Scientist: The target is a DJ-1/PfpI domain-containing protein: MALKGKRVAIILDFTYEDLEVCYPQIRLQEEGAEVKHISLHKPGTKVTGKYGYPTLVDQHISDANPADFDAVICPGGFAPDYYRRDAAMKDFVTNCFLKSKPVAAICHGPWMLCSARKSLNGGCPESRQPLCKGLKVTAFHAIKDDLENAGAEFVDAPVVVDRNVITSRTPKDLVPWTLAIIEALKYK

The starting design is a 64-residue minibinder: QSEYPEEIRHIAGYIESQSAGKSAGERRAIVQFVRQMVAPRIAAIRADPDVSPEDRALLERALQ

Folding the sequences together gives this model.
């Protein structure tokens, strides 16, 4: 199994896009990865997707150490506008980014790249800049302006990979997006 | 069923947080955005008889 020993965090909050949580979870587990759903809700909470599928929370964000994970997935739906507001969620994503671990986001999930910072060092100018500033990214078309205003270069493509940031647009892009995540994890 | 109170408070809390210090017109735009993005969940909550009257009132008040 290509991802044996790899540990992947999927950020979970209400009204997530059901396929954007469930498909990468199953596909990564098929390759032997360990997948944990990290949330602002208590472990064991059934968090409901946009279309009704319940996913159980594995860990609260306060108990999630970025060092325990090899990648982070930011799924879409409405969930990103809940989770991108939380300081610990933002720091988790920034930590993965700075350690060159895959940071994957799809649909509205790239909103997190507007909210997370480029640096954890509060005294440097980079700590005020969006993570996506200067990166090539894609996303659901409705948030293109948000990404551009945050300083990203928006590219309308099924998958955009820039450094360790892997972005896609909609559930139609799930297969190539997830393959890119698998590829990035195989070479780490 | 058992998670409806948490889901409803999450929707209401988002609207309250985003609307704080903003005009009534800005609040209406935020609510319209939430209605569009969360529509299937709003429909499911409205249709489910197990949602308590208190939780139902909280949701409907938030969506005003």
């Amino acid at each position: 199994m290509a991802l044996k020993g790899k540990r992947v965090a999927i950020i979970l909050d209400f009204t997530y896009e059901d396929l954007e949580v469930c498909y990468p979870q199953i596909r990564l587990q098929e390759e032997g990865a360990e997948v944990k759903h990290i949330s602002l809700h208590k472990p064991g909470t059934k968090v409901t997707g946009k279309y009704g599928y319940p996913t159980l929370v594995d860990q609260h964000i306060s108990d999630a150490n970025p060092a325990d994970f090899d990648a982070v997935i930011c799924p879409g739906g409405f969930a990103p506008d809940y989770y991108r507001r939380d300081a610990a969620m933002k720091d988790f994503v920034t930590n993965c980014f700075l350690k060159s671990k895959p940071v994957a986001a799809i649909c509205h999930g790239p909103w997190m790249l507007c909210s997370a910072r480029k640096s954890l060092n509060g005294g440097c100018p980079e700590s005020r800049q969006p993570l996506c500033k200067g990166l090539k990214v894609t996303a659901f078309h409705a948030i293109k302006d948000d990404l551009e205003n945050a300083g990203a270069e928006f590219v309308d493509a099924p998958v955009v990979v820039d450094r360790n940031v892997i972005t896609s647009r909609t559930p139609k892009d799930l297969v190539p997006w997830t393959l890119a995540i698998i590829e990035a994890l195989k070479y780490k | 069923q058992s998670e409806y109170p948490e889901e409803i408070r999450h929707i209401a809390g988002y609207i309250e947080s985003q609307s704080a210090g903003k005009s009534a017109g800005e609040r209406r735009a935020i609510v319209q955005f939430v209605r569009q993005m969360v529509a299937p969940r709003i429909a499911a909550i409205r249709a489910d008889p197990d949602v308590s009257p208190e939780d139902r009132a909280l949701l409907e008040r938030a969506l005003q």

Where do they meet?

Colleague: All structures and effects here come from computation, not experiment. On the binder's first helix, Glu6, Glu7 and His10 gather around target Phe14, while Tyr14 and Gln18 reach target Arg85. On its second helix, Phe33, Met37 and Val38 lie against target Phe78, and Pro40 and Arg41 meet target Lys50.

Scientist: After Q18R+Q36E+V38F, does the binder bind more or less avidly?

Colleague: Far less avidly, the prediction says. Binder Gln18 starts out hydrogen-bonded to target Arg85, Val38 touches target Thr15 and Phe78, and Gln36 has no regular partner. The variant cannot be placed reliably, though arginine facing arginine and the bulk of the new ring are plausible problems.

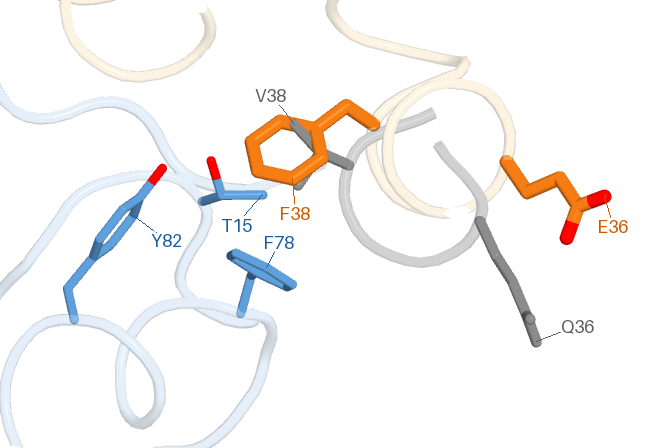
V38F and Q36E near target Thr15, Phe78 and Tyr82, with old side chains gray, new ones orange and target residues blue. Each close-up shows one of several predicted models, with close polar atoms joined by dashes; the discussion ignores those that don't recur across predictions.

Scientist: Assume M37Q+P40Q is introduced. Is binding predicted to drop?

Colleague: Yes, sharply. Binder Met37 rests on target Phe78 and His108, and Pro40 on target Lys50. With glutamines, no dependable binding arrangement emerges. Polar amides may be poor substitutes for these nonpolar surfaces.

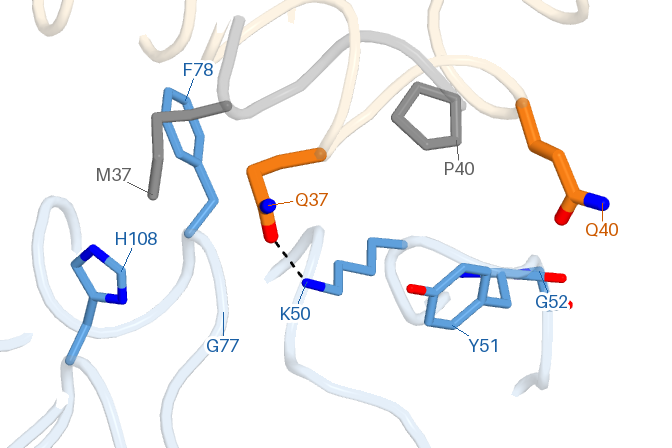
M37Q and P40Q near target Lys50, Phe78 and His108.

Scientist: Is M37A+R41E an upgrade or a downgrade?

Colleague: A large predicted downgrade, leaving the binder's position uncertain. Alanine lacks methionine's reach toward target Phe78, and glutamate reverses the charge where binder Arg41 lies along target Thr48 and Lys50. Either could be responsible.

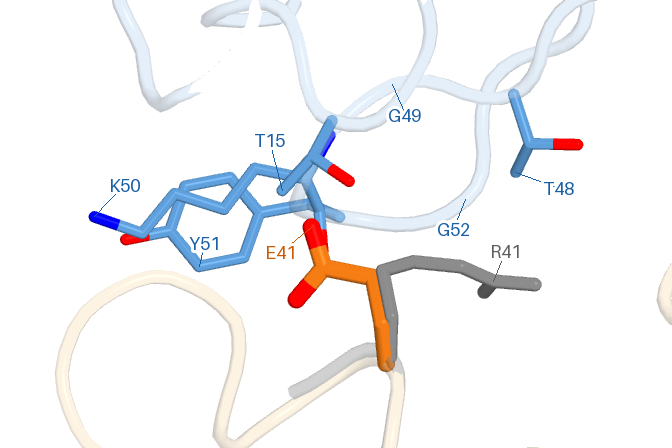
R41E, overlaid on the earlier pose, near target Thr48 and Lys50.

Scientist: Is the binder worse after E6M+M37Q than the best design so far?

Colleague: Yes, it is expected to bind far worse, with no trustworthy fit. Methionine cannot reproduce binder Glu6's hydrogen bond to target His41, and glutamine again puts a polar group where Met37 meets target Phe78. Their effects cannot be separated.

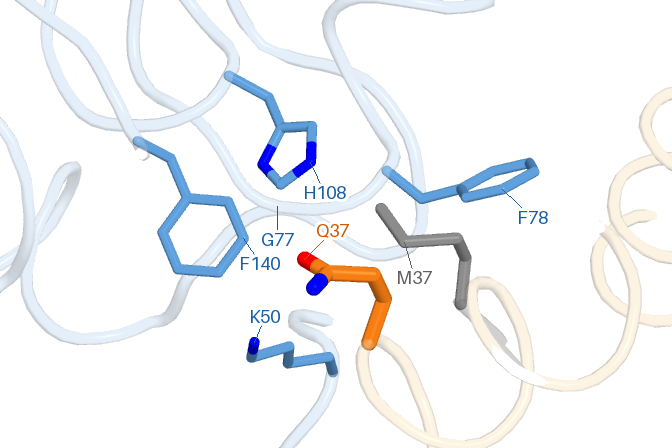
M37Q near target Gly77, Phe78 and His108.

Scientist: Does F33I+V38I make binding tighter or looser?

Colleague: Much looser, as modelled. Both original binder residues touch target Phe78. The replacements stay hydrophobic, yet the complex becomes uncertain, suggesting that shape matters around that ring as well as greasiness.

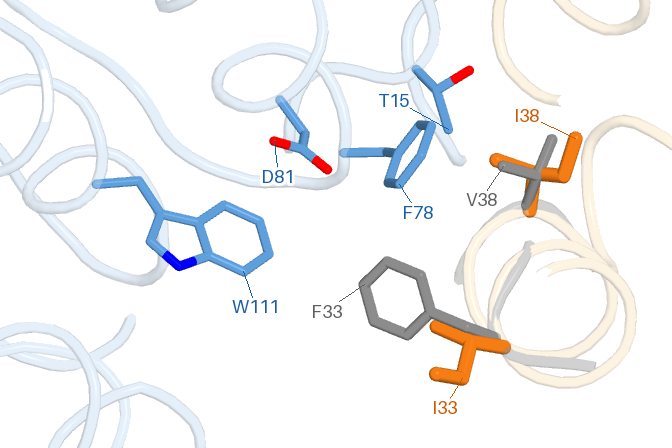
F33I and V38I, overlaid on the earlier pose, near target Thr15 and Phe78.

Scientist: With Y14W+R41V, is binding predicted to fall?

Colleague: Yes, steeply. Binder Tyr14 nestles among target Phe78, Tyr82 and Arg85 and hydrogen-bonds to target Asp81. Tryptophan is larger and lacks that hydroxyl, while valine may not reach binder Arg41's partners. Without a reliable structure, both explanations are inferences.

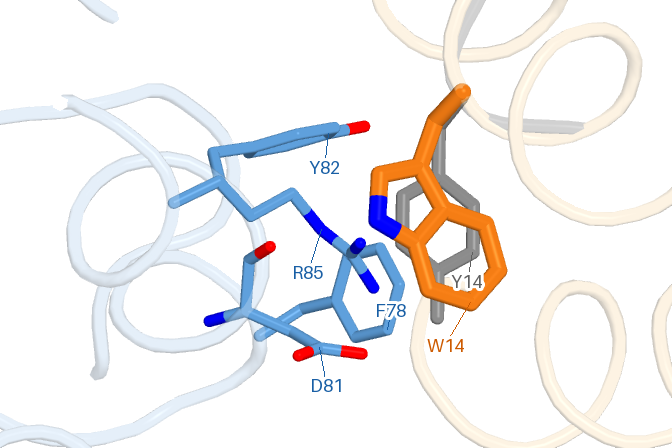
Y14W, overlaid on the earlier pose, near target Phe78, Asp81, Tyr82 and Arg85.

Scientist: Would E6F+I11L be an upgrade or a downgrade?

Colleague: A severe downgrade in predicted binding, and the new contacts are unclear. Phenylalanine gives up binder Glu6's ability to hydrogen-bond to target His41 and adds bulk. Binder Ile11 only grazes target Tyr82, so its contacts say little about leucine's effect.

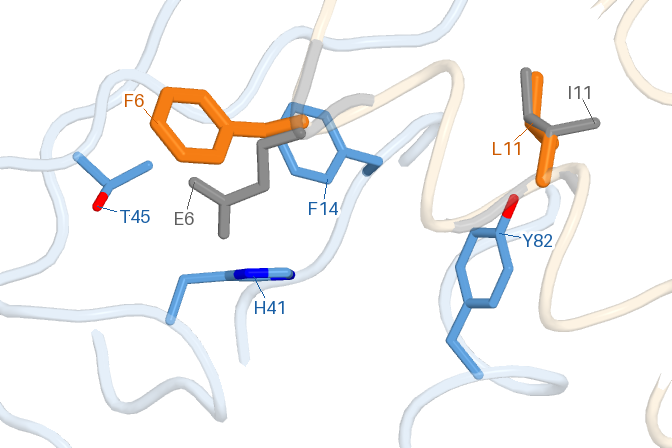
E6F and I11L, overlaid on the earlier pose, near target Phe14, His41 and Tyr82.

Scientist: Does Y14F+V38A+R41K bind worse than the best design so far?

Colleague: Yes, far worse by computation, with no settled placement. Phenylalanine removes the hydroxyl that binder Tyr14 offers target Asp81, alanine shrinks the side chain facing target Thr15 and Phe78, and lysine keeps arginine's charge without its broad, flat tip. None can be singled out.

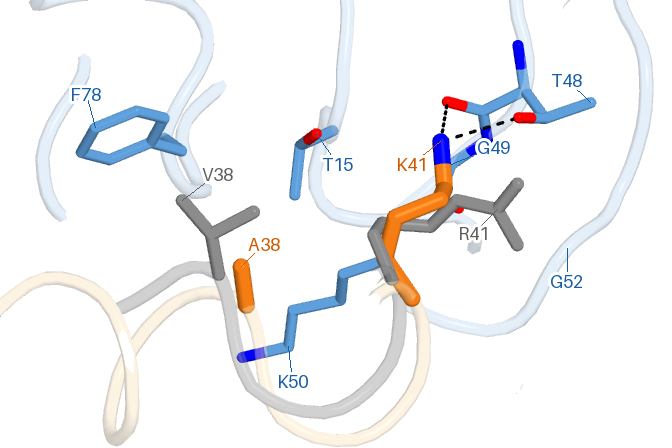
R41K and V38A near target Thr15, Thr48, Lys50 and Phe78.

Scientist: After E6K+R41L, is binding more or less avid?

Colleague: Much less, the modelling suggests, and it finds no convincing complex. Lysine reverses the binder's charge beside target Phe14 and His41. Leucine may be too short to follow arginine's path along target Thr48 and Lys50.

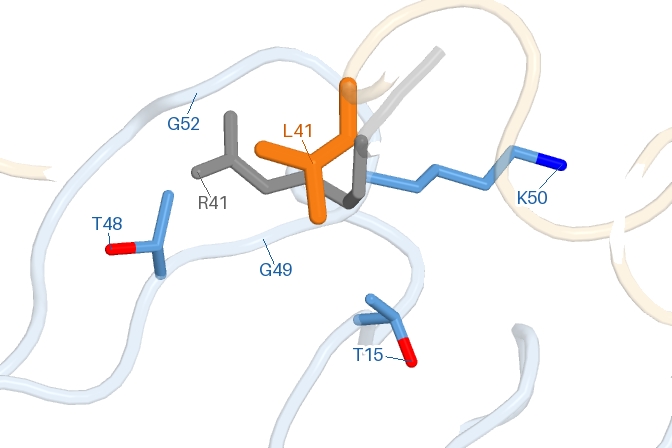
R41L near target Thr48, Gly49 and Lys50.

Scientist: Suppose the step is E7D+I11V. Is binding expected to drop?

Colleague: Yes, greatly. Binder Glu7 leans on target Phe14 and Ile11 brushes target Tyr82. Each loses just one carbon, yet the binder's placement becomes doubtful. Reach may matter, but the contacts don't explain so large a loss.

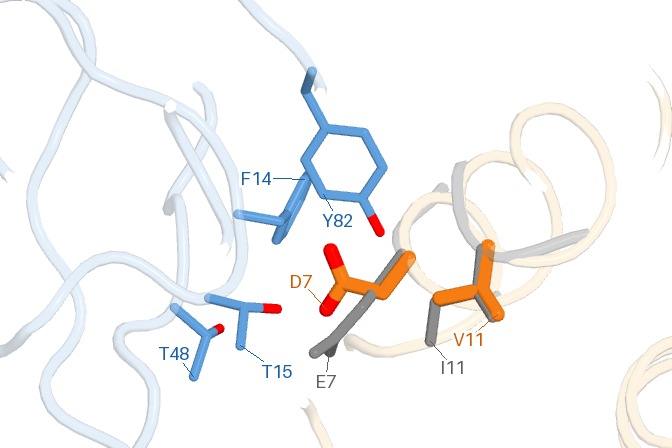
E7D and I11V, overlaid on the earlier pose, near target Phe14 and Tyr82.

Scientist: Is S17E+A24P an upgrade or a downgrade?

Colleague: A predicted upgrade over the starting design, which has led until now, so both replacements carry forward. Neither original residue consistently touches the target. Binder Glu17 now skims target Arg85, a complementary charge. Pro24 still has no partner but might steady the start of the binder's second helix. Either could contribute.

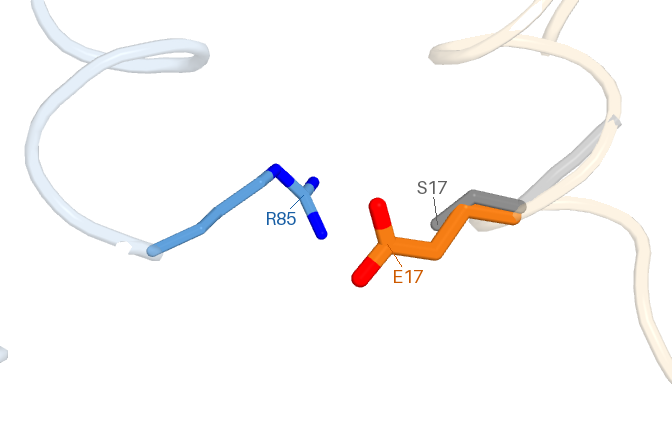
S17E near target Arg85.

Scientist: Is the binder worse after I11M+Q18A than the best design so far?

Colleague: No, it is predicted to bind better, and both are kept. Binder Met11 grazes target Tyr82 just as isoleucine does, while Ala18 touches target Arg85 less than glutamine does. Binder His10 shifts its packing from target Phe14 to Asp13. Alanine and methionine may favor the helix, but the contacts offer no clear explanation.

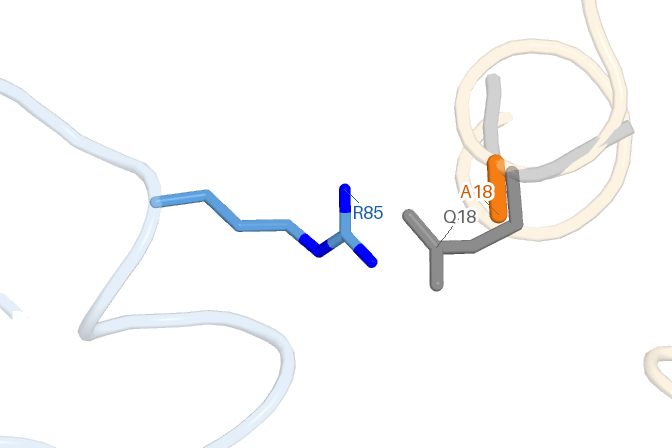
Q18A near target Arg85.

Scientist: With E7R+M37L+R41K, does it bind more or less avidly?

Colleague: Far less, according to the prediction, which cannot place it with confidence. These replacements disturb binder Glu7 on target Phe14, Met37 on target Phe78 and His108, and Arg41 on target Thr15, Thr48 and Lys50. The charge reversal or either subtler change of shape could be costly.

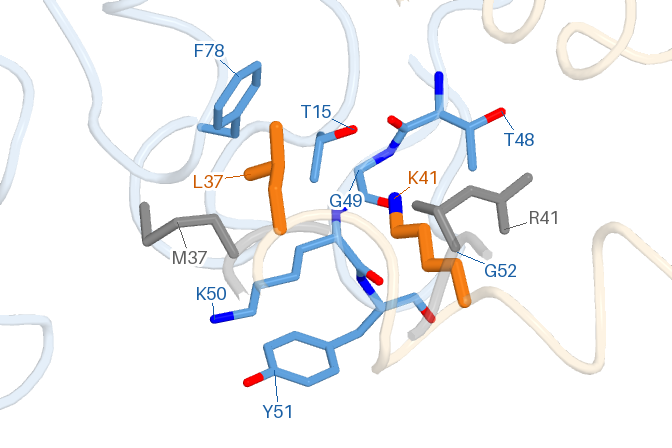
R41K and M37L, overlaid on the earlier pose, near target Thr48, Lys50 and Phe78.

Scientist: Assume S2L+E6S+E17L. Is binding predicted to weaken?

Colleague: Yes, greatly, with no well-defined complex. Binder Ser2 sits in a loop without a regular partner. Serine at position 6 may offer target Phe14 too little surface, and leucine at 17 removes the negative charge near target Arg85.

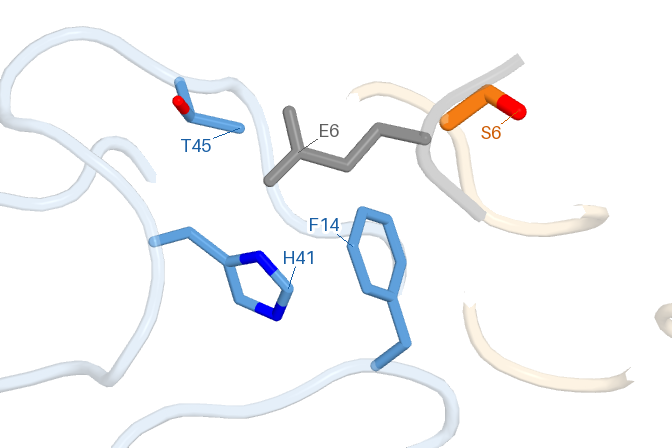
E6S, overlaid on the earlier pose, near target Phe14, His41 and Thr45.

Scientist: Does M37E+A44R count as an upgrade or a downgrade?

Colleague: A downgrade, as computed, so it isn't kept. Binder Glu37 retains methionine's contact with target Phe78 but loses His108. Binder position 44 goes from no steady contact to brushing target Tyr51. That probably cannot repay the cost of putting a carboxylate against a nonpolar ring.

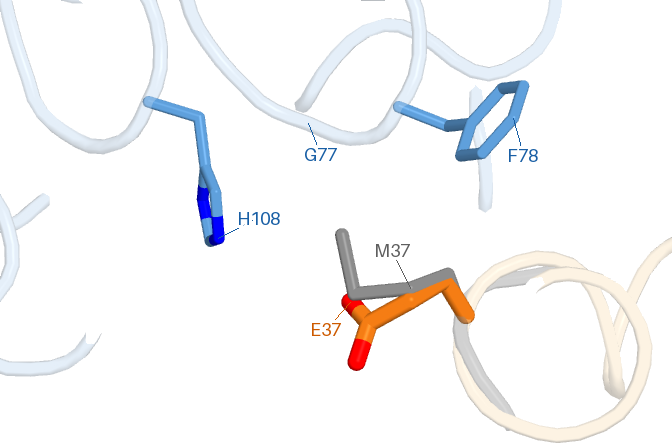
M37E near target Gly77, Phe78 and His108.

Scientist: Is E6V+F33R+V38A a worse binder than the best design so far?

Colleague: No, it is expected to bind better, and all three stay. Binder Val6 keeps the contact with target Phe14 but loses the His41 hydrogen bond. Binder position 33 trades packing on target Phe78 for a salt bridge to Asp81. Binder Ala38 leaves target Phe78 and only grazes Thr15. Meanwhile, binder Val34, Met37 and Pro40 gain contacts with target Phe78, Trp111 and Tyr51, respectively. The second helix may be settling more snugly, though no single replacement can take the credit.

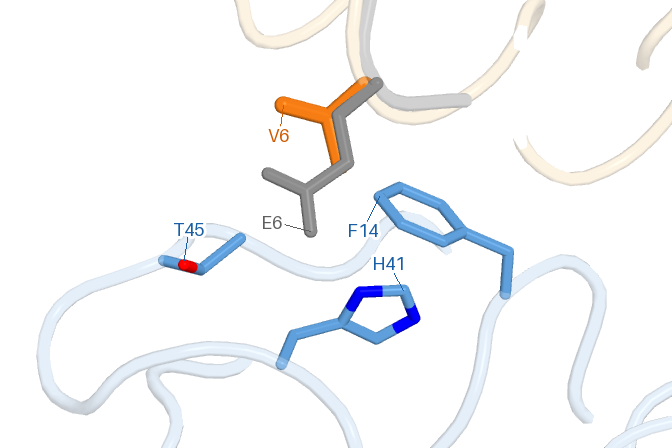
E6V near target Phe14, His41 and Thr45.

Scientist: Which design is best overall?

Colleague: The one carrying E6V+I11M+S17E+Q18A+A24P+F33R+V38A, with a confidently modelled interface and far better predicted binding than the start: QSEYPVEIRHMAGYIEEASAGKSPGERRAIVQRVRQMAAPRIAAIRADPDVSPEDRALLERALQ

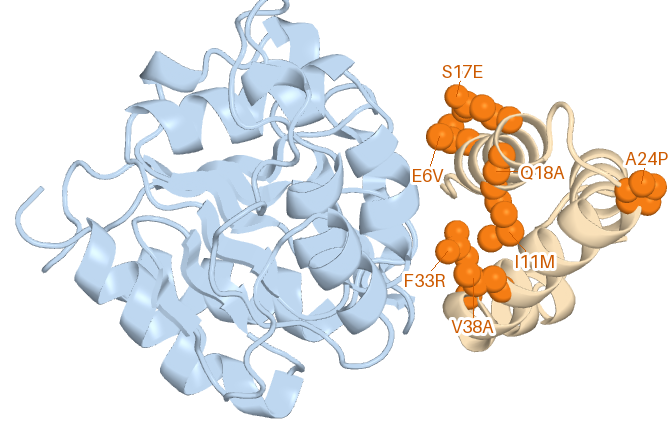
The whole final complex, with the target pale blue, the binder pale orange and side chains that differ from the start as orange spheres.

Scientist: What does this target want from a binder?

Colleague: The predictions favor covering its aromatic residues and pairing the charges beside them. On the binder's first helix, Val6 and Glu7 cover target Phe14, His10 hydrogen-bonds to target Asp13, and Tyr14 supplies a ring for target Phe78 and Tyr82 and a hydroxyl for Asp81. Acidic Glu17 forms a salt bridge with target Arg85 in the final model.

On the binder's second helix, they favor basic Arg33 opposite target Asp81, together with a small Ala38 and nonpolar Val34 and Met37 on target Phe78. Binder Pro40 and the long Arg41 cover the target stretch from Thr48 to Tyr51.

They argue against replacing binder Met37 or Arg41, and on fewer examples Glu7 or Tyr14, since every step that does so fares worse, though always alongside other changes. Context matters too: V38A appears in both a large predicted loss and a gain, so a replacement is best judged together with its neighbors.